Substitutions in a minibinder against a rice Bet v I/major latex protein domain

The binder covers a patch where one target helix runs alongside several loops. The middle of the patch is aromatic and aliphatic, with charged side chains around its rim. The target is a Bet v I/major latex protein domain-containing protein from Oryza, and the 63-residue binder meets it mainly through two helices.

Target sequence: MEYMRRFHRHEIGSNQCNSFIAKHVRAPLQNVWSLVRRFDQPQIYKPFVRKCVMRGNVETGSVREIIVQSGLPATRSIERLEFLDDNEYILRGKFIGGDHMLKVIDGQPGTVVIESFVVDIPEENTKEDICYFVENLLRCNLRTLADVSEESLASPC

Starting binder: MTLIELLDEMLREAKTHEERARVLRTGKKFIFKNSKSKEERDAAMAELMDVFAEVPPLPSEKQ

The two are predicted to dock like this:
């Protein structure tokens, strides 16, 4: 939690939700980070992303457009990479209505990944309902990341 | 993964009636907001209800 305050610290408005999930991944840190840092290809581990379009290199200030799978409330999202640190394994992005962060930590053994979101609460919804929904989205992201990371170890070239 | 597939997982992971109610409220609101016609909305709502009907009862219901 301490690094969450240091690297993903925001004034949370009364009409915003802050959720986070952590997961242990049975893969080396550098392998996991090599996937997490791909701001241009979130679909590698985010199952609700249909398509991502980004011009240029992955670096602070880069902008991606995300198209989401059908049924989800937002059909597209424009996100800016606000912070990328390959030494501390932190990625932070910002979008209209919120922001998110990923942090990767040595698990001793394996790797711990933390993902957090701050999002505006849509009209006619409650904070509790939206926080619960977002937590479950984050669980799906990290489960898929773990599957991909661990599967890559089982398929040596 | 679609919204309905996510809601199915959320219903099965929920441990309390309140958590299930959150899933259903959120799911219904998203279906209403995203549906382009009454027919699409009704079909998605029916699918959600079918998924819910197959979710096992919560263990707390036996207290």
């Amino acid at each position: 939690m301490e690094y969450m305050r240091r690297f993903h610290r925001h004034e949370i408005g009364s009409n915003q939700c802050n959720s986070f999930i952590a997961k242990h991944v049975r893969a080396p840190l550098q392998n996991v980070w090599s996937l997490v840092r791909r701001f241009d290809q979130p679909q590698i581990y985010k199952p609700f992303v249909r398509k991502c379009v980004m011009r240029g290199n992955v670096e602070t200030g880069s902008v991606r457009e995300i198209i989401v799978q059908s049924g989800l409330p937002a059909t597209r999202s424009i996100e800016r990479l606000e912070f990328l640190d390959d030494n501390e394994y932190i990625l932070r992005g910002k979008f209209i209505g919120g922001d998110h962060m990923l942090k990767v930590i040595d698990g001793q053994p394996g790797t711990v990944v933390i993902e957090s979101f701050v999002v505006d609460i849509p009209e006619e919804n409650t904070k509790e309902d939206i926080c619960y929904f977002v937590e479950n989205l984050l669980r799906c992201n990290l489960r898929t990341l773990a599957d991909v990371s661990e599967e890559s170890l089982a398929s040596p070239c | 993964m679609t919204l309905i597939e996510l809601l199915d997982e959320m219903l099965r992971e929920a441990k309390t009636h309140e958590e299930r109610a959150r899933v259903l409220r959120t799911g219904k609101k998203f279906i209403f907001k995203n549906s382009k016609s009454k027919e699409e909305r009704d079909a998605a709502m029916a699918e959600l209800m079918d998924v819910f009907a197959e979710v096992p009862p919560l263990p707390s219901e036996k207290q």

All structures and binding effects here are predicted by computer, and none is an experimental measurement. Each round modifies the running best and is compared with it.

Round one tries Met1→Ala, and predicted affinity is lower. The binder's Met1 lies against target Pro47, Phe48 and Cys140, with a backbone hydrogen bond to Pro47. Alanine probably cannot span that nonpolar surface, though the variant's placement is too uncertain to tell.

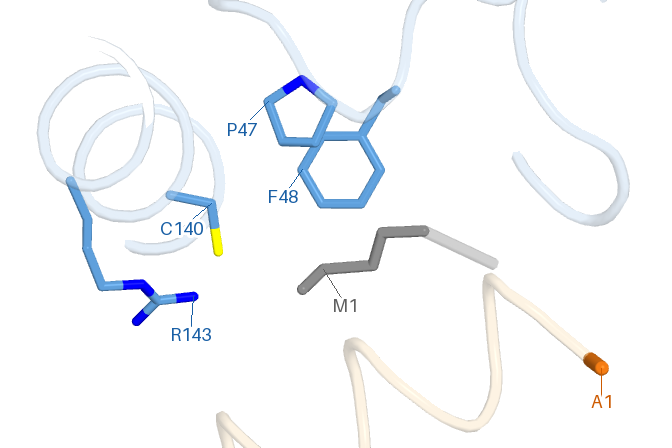
Met1→Ala laid onto the earlier pose near Pro47, Phe48 and Cys140, with the old side chain gray, the new one orange and target residues blue. The close-ups each come from a single predicted structure, whose polar contacts are dashed; some don't hold up in repeat predictions, and the text doesn't count them.

Round two combines Glu9→Gln + Glu19→Gln + Asn34→Gly, and predicted binding is stronger. Position 9 gives up its salt bridge to target Arg143, but the binder's Glu13 takes it over. Gln19 keeps the contact with target Tyr132, while Gly34 loses asparagine's hydrogen bonds to the backbone of target Gly71 and Leu72. Removing negative charge near the target's acidic Glu128 and Asp129 may help, but no substitution can be credited alone. All three enter the running best.

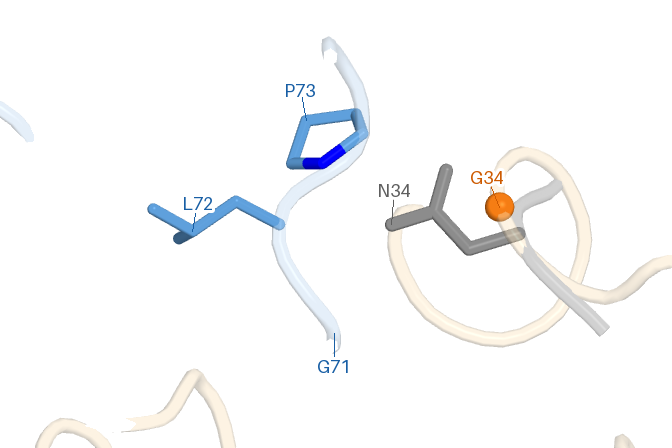
Asn34→Gly beside target Gly71, Leu72 and Pro73.

With Phe30→Tyr in round three, predicted affinity is much lower. Phe30, on the binder's second helix, nestles against target Pro73, Ile130 and Phe133. These greasy side chains offer a hydroxyl no partner, a plausible cause, although the variant cannot be positioned reliably.

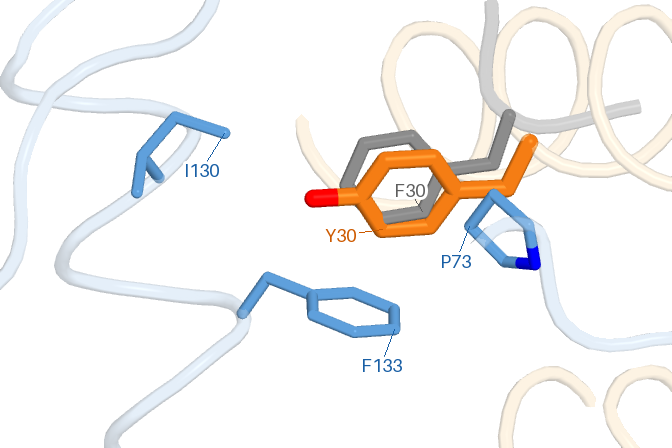
Phe30→Tyr with target Pro73, Ile130 and Phe133.

Round four, Arg22→His, gives far weaker predicted binding. Arg22, also on the second helix, runs along target Glu128, Asp129 and Tyr132 and forms a salt bridge with Asp129. A shorter, mostly neutral ring may serve this acidic spot poorly, but there is no dependable model of its contacts.

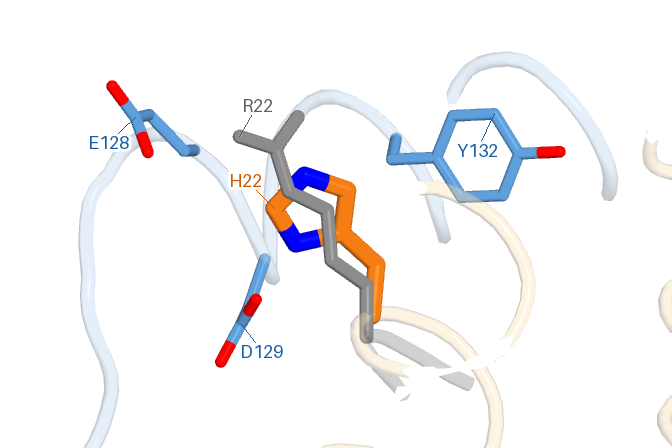
Arg22→His with target Glu128, Asp129 and Tyr132.

Round five brings Thr26→Met + Lys28→Arg + Phe30→Leu, and predicted affinity is sharply lower. In the running best, Thr26 and Phe30 both touch target Phe133, while Lys28 has no lasting target contact. Reshaping two neighbors of that ring could spoil the fit, but the binding mode is unresolved and the effects cannot be separated.

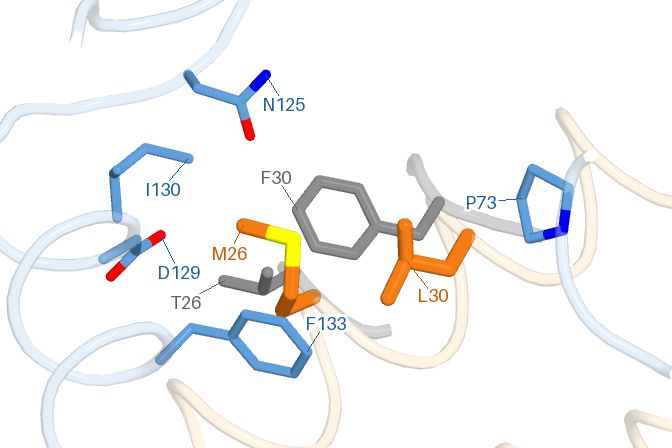
Phe30→Leu and Thr26→Met near target Pro73, Asp129, Ile130 and Phe133.

For Met1→Val, round six, predicted binding is much weaker. Valine still touches target Pro47 and Phe48 but loses Cys140 and the backbone hydrogen bond. Like alanine, it may simply lack methionine's reach.

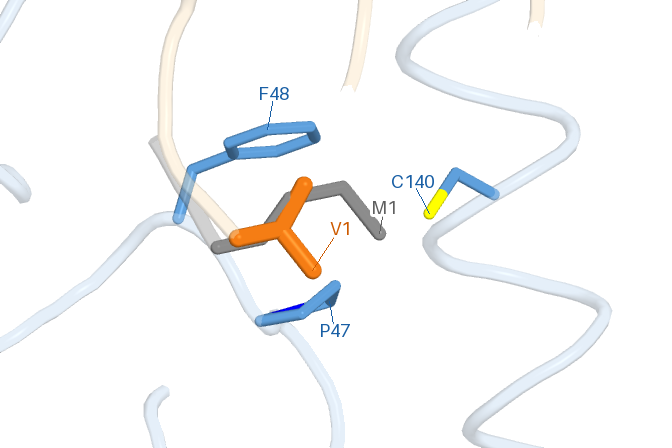
Met1→Val with target Pro47, Phe48 and Cys140.

Round seven pairs Leu3→Met + Leu6→Val, and predicted affinity ends up far lower. On the binder's first helix, Leu3 meets target Gly71, Leu72 and Phe133, and Leu6 meets Phe48 and Phe133. Both replacements are hydrophobic, which suggests that shape matters too, and valine is also less comfortable in a helix. No trustworthy arrangement emerges to show which is responsible.

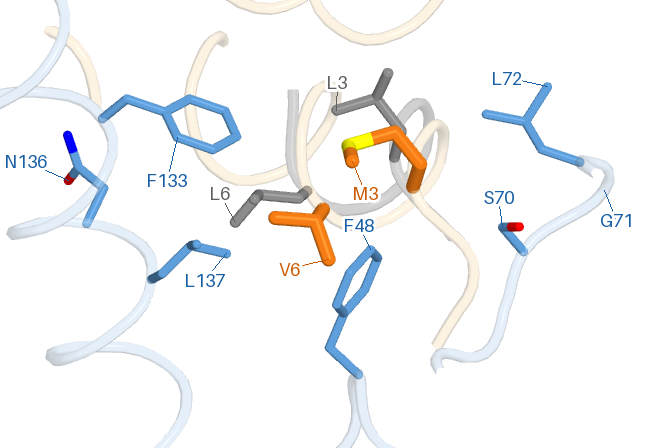
Leu3→Met and Leu6→Val among target residues including Phe48, Gly71, Leu72 and Phe133.

Leu6→Asn + Ala14→Val + Arg22→Tyr, in round eight, makes predicted binding much weaker. Asparagine puts a polar amide where leucine met two target phenylalanines, and tyrosine removes the charge that paired with target Asp129. Ala14 only grazed target Tyr132. Either of the larger chemical changes could be costly, but the variant's position is uncertain.

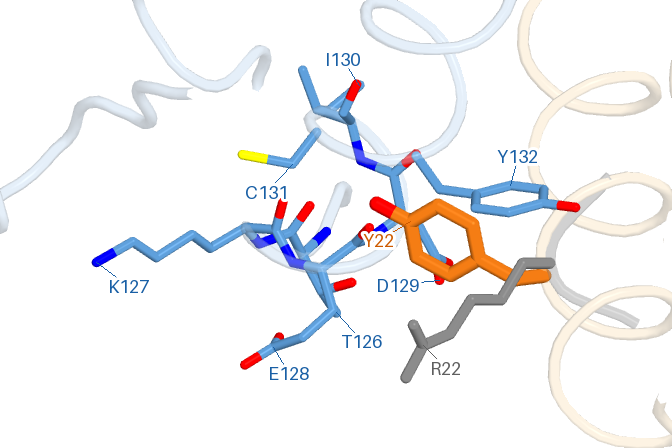
Arg22→Tyr laid onto the earlier pose, near target Glu128, Asp129 and Tyr132.

Round nine tests Thr26→Tyr, with far lower predicted affinity. The compact threonine sits directly against target Phe133, and a large ring may not fit between the helices. That is an inference, since the variant has no reliable placement.

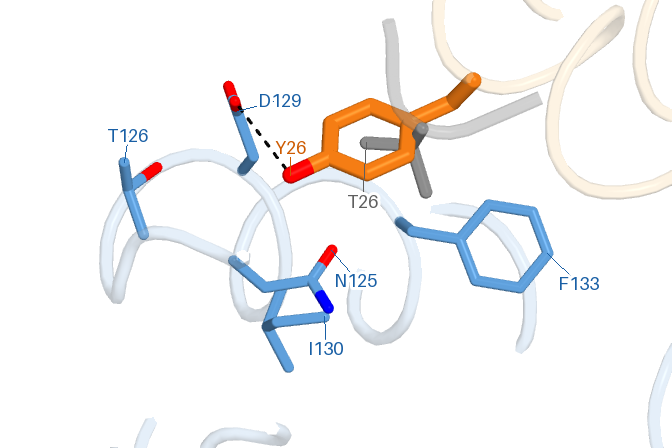
Thr26→Tyr near target Asn125, Asp129, Ile130 and Phe133.

In round ten, Met1→Phe leaves predicted binding much weaker. The ring reaches target Pro47 and Cys140 but loses Phe48 and the backbone hydrogen bond. Considering alanine and valine too, this site seems to suit a long, flexible chain in the current pose.

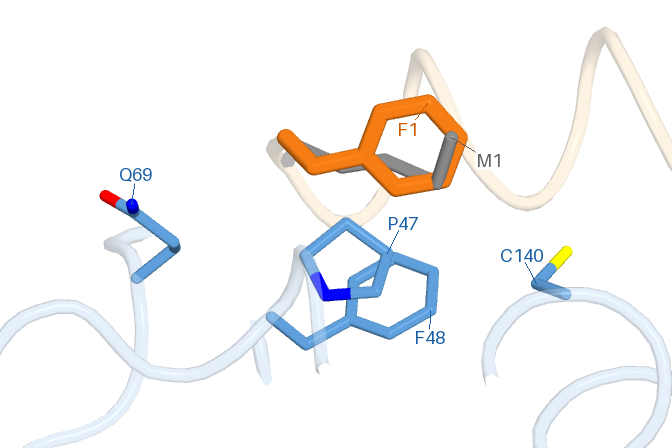
Met1→Phe with target Pro47, Phe48, Gln69 and Cys140.

Round eleven is Phe30→Val, and predicted affinity is considerably lower. Valine touches target Leu72 and Pro73, and the binder's Lys33 also meets Pro73, but position 30 no longer reaches target Ile130 or Phe133. Together with the tyrosine result, this suggests a need for a large, fully nonpolar side chain that links loop and helix.

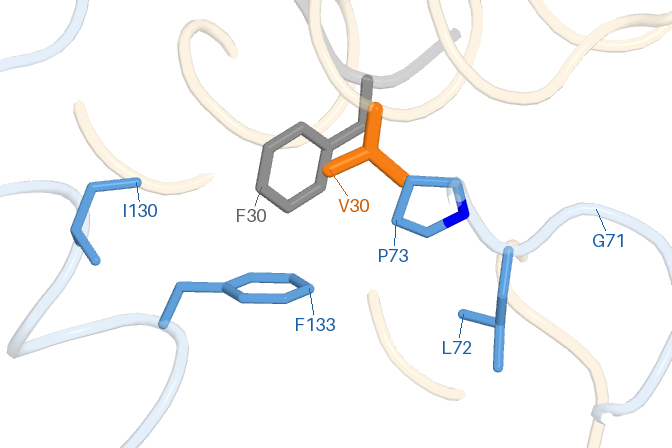
Phe30→Val near target Leu72, Pro73, Ile130 and Phe133.

After Arg22→Lys in round twelve, predicted binding is weaker. Lysine keeps contact with target Glu128 and Tyr132, but its salt bridge is to Glu128 instead of Asp129. The binder's Glu18 also comes close to Glu128, a likely repulsion. Positive charge alone apparently does not replace the link to Asp129.

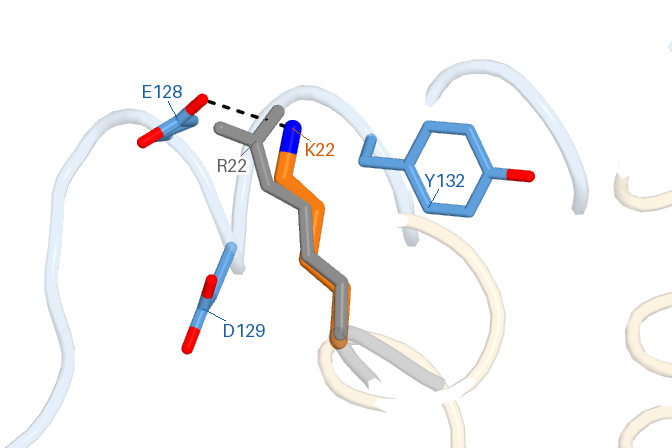
Arg22→Lys with target Glu128, Asp129 and Tyr132.

Round thirteen tries Thr2→Phe, and predicted affinity is higher. Threonine only brushed target Phe48 and Ser70. Phenylalanine settles among Pro47, Phe48, Gln69 and Leu72, and its backbone hydrogen-bonds to Ser70. The binder's Met1 loses its Pro47 hydrogen bond and its Phe48 and Cys140 contacts, so the ring appears to take over as the anchor, burying nonpolar surface between two target loops. Phe2 joins the running best.

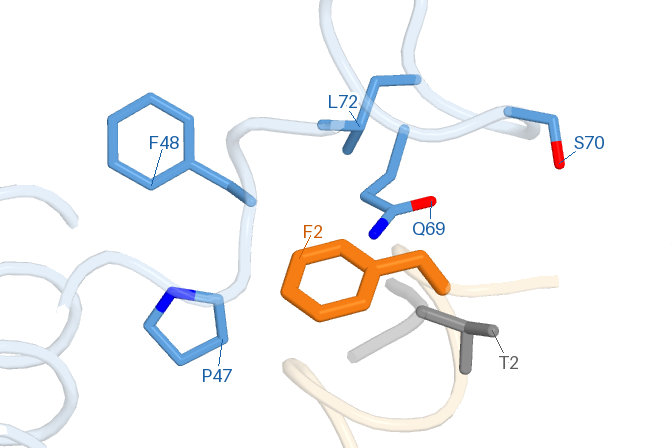
Thr2→Phe with target Pro47, Phe48, Gln69, Ser70 and Leu72.

Leu11→Trp + Arg22→Ser follows in round fourteen and gives stronger predicted binding. Serine replaces arginine's salt bridge and broad contact with a hydrogen bond to target Asp129. Neither leucine nor tryptophan at position 11 touches the target consistently, so any effect there is probably indirect. Nearby, the binder's Leu3 and Met10 gain contact with target Phe133 and Tyr132 respectively, while its Leu6 leaves Leu137 and its Val23 leaves Tyr132. Engaging Asp129 may be what arginine and serine share, but the contacts do not show which substitution brings the gain. Both are carried forward.

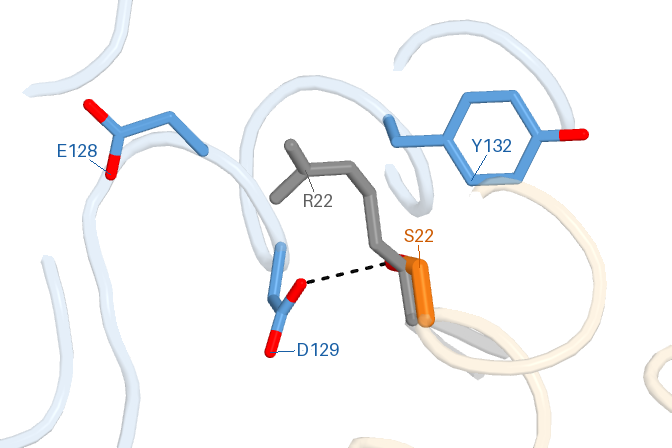
Arg22→Ser with target Glu128, Asp129 and Tyr132.

Round fifteen makes Phe2→His + Leu3→Phe + Leu6→Phe, and predicted affinity is lower. His2 only skims target Ser70, and position 3 loses its backbone hydrogen bond to that residue. Phe3 adds target Leu72, Phe6 adds Phe48, Asn136 and Leu137, and the binder's Met1 returns to Pro47 and Phe48. Those extra contacts may fail to repay the loss of the Phe2 anchor, though the three changes are not separated.

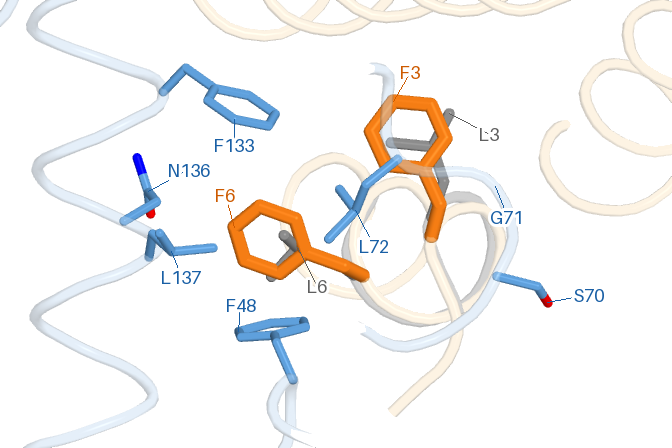
Leu3→Phe and Leu6→Phe among target residues including Phe48, Leu72, Phe133 and Leu137.

In round sixteen, Thr26→Met on its own yields weaker predicted binding. Methionine touches target Asp129 instead of Phe133. The binder's Phe2 and Leu6 gain target Leu137, but Leu3 loses its Ser70 hydrogen bond and Phe30 loses Ile130. As with tyrosine, extra bulk here seems to disturb the surrounding fit.

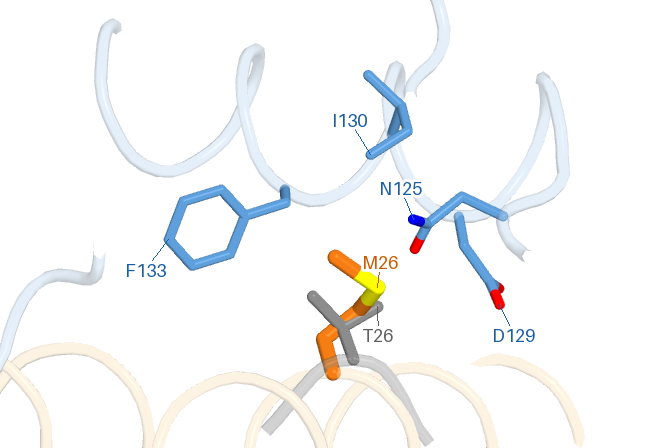
Thr26→Met near target Asn125, Asp129, Ile130 and Phe133.

The best design overall comes from round fourteen and carries Thr2→Phe + Glu9→Gln + Leu11→Trp + Glu19→Gln + Arg22→Ser + Asn34→Gly. Its predicted binding is far stronger than the starting binder's, and its interface is modelled with confidence.

Final binder: MFLIELLDQMWREAKTHEQRASVLRTGKKFIFKGSKSKEERDAAMAELMDVFAEVPPLPSEKQ

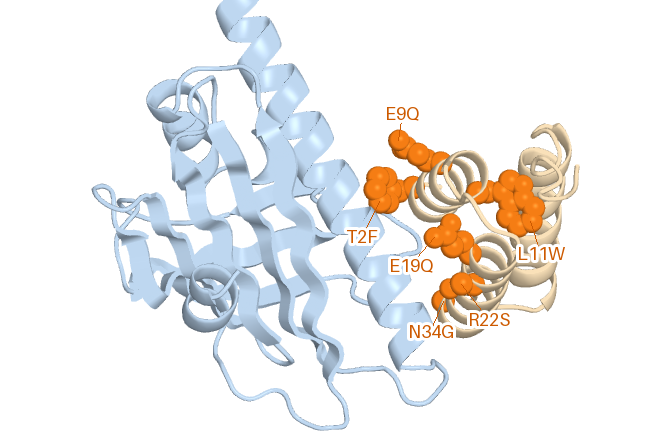
The final complex, with the target pale blue, the binder pale orange and side chains that differ from the start as orange spheres.

The predictions favor a closely fitted nonpolar cluster around target Phe133, made of the binder's Leu3, Leu6, Met10, a compact Thr26 and Phe30, which also reaches target Pro73 and Ile130. They favor phenylalanine at binder position 2, between the target loops bearing Phe48 and Leu72, with backbone hydrogen bonds to Ser70. Methionine is the preferred residue at position 1, though alternatives were tested only before Phe2 arrived.

At the rim, the favored design pairs binder Glu13 with target Arg143, Gln19 with Tyr132, Ser22 and Arg25 with Asp129, and Lys29 and Lys33 with Glu124. Of these positions, only 22 was varied alone, and it appears to need a side chain that can bond to Asp129. The predictions argue against bulk at position 26, a smaller or hydroxyl-bearing residue at 30, histidine or lysine at 22, and assuming that any hydrophobic residue can stand in for another.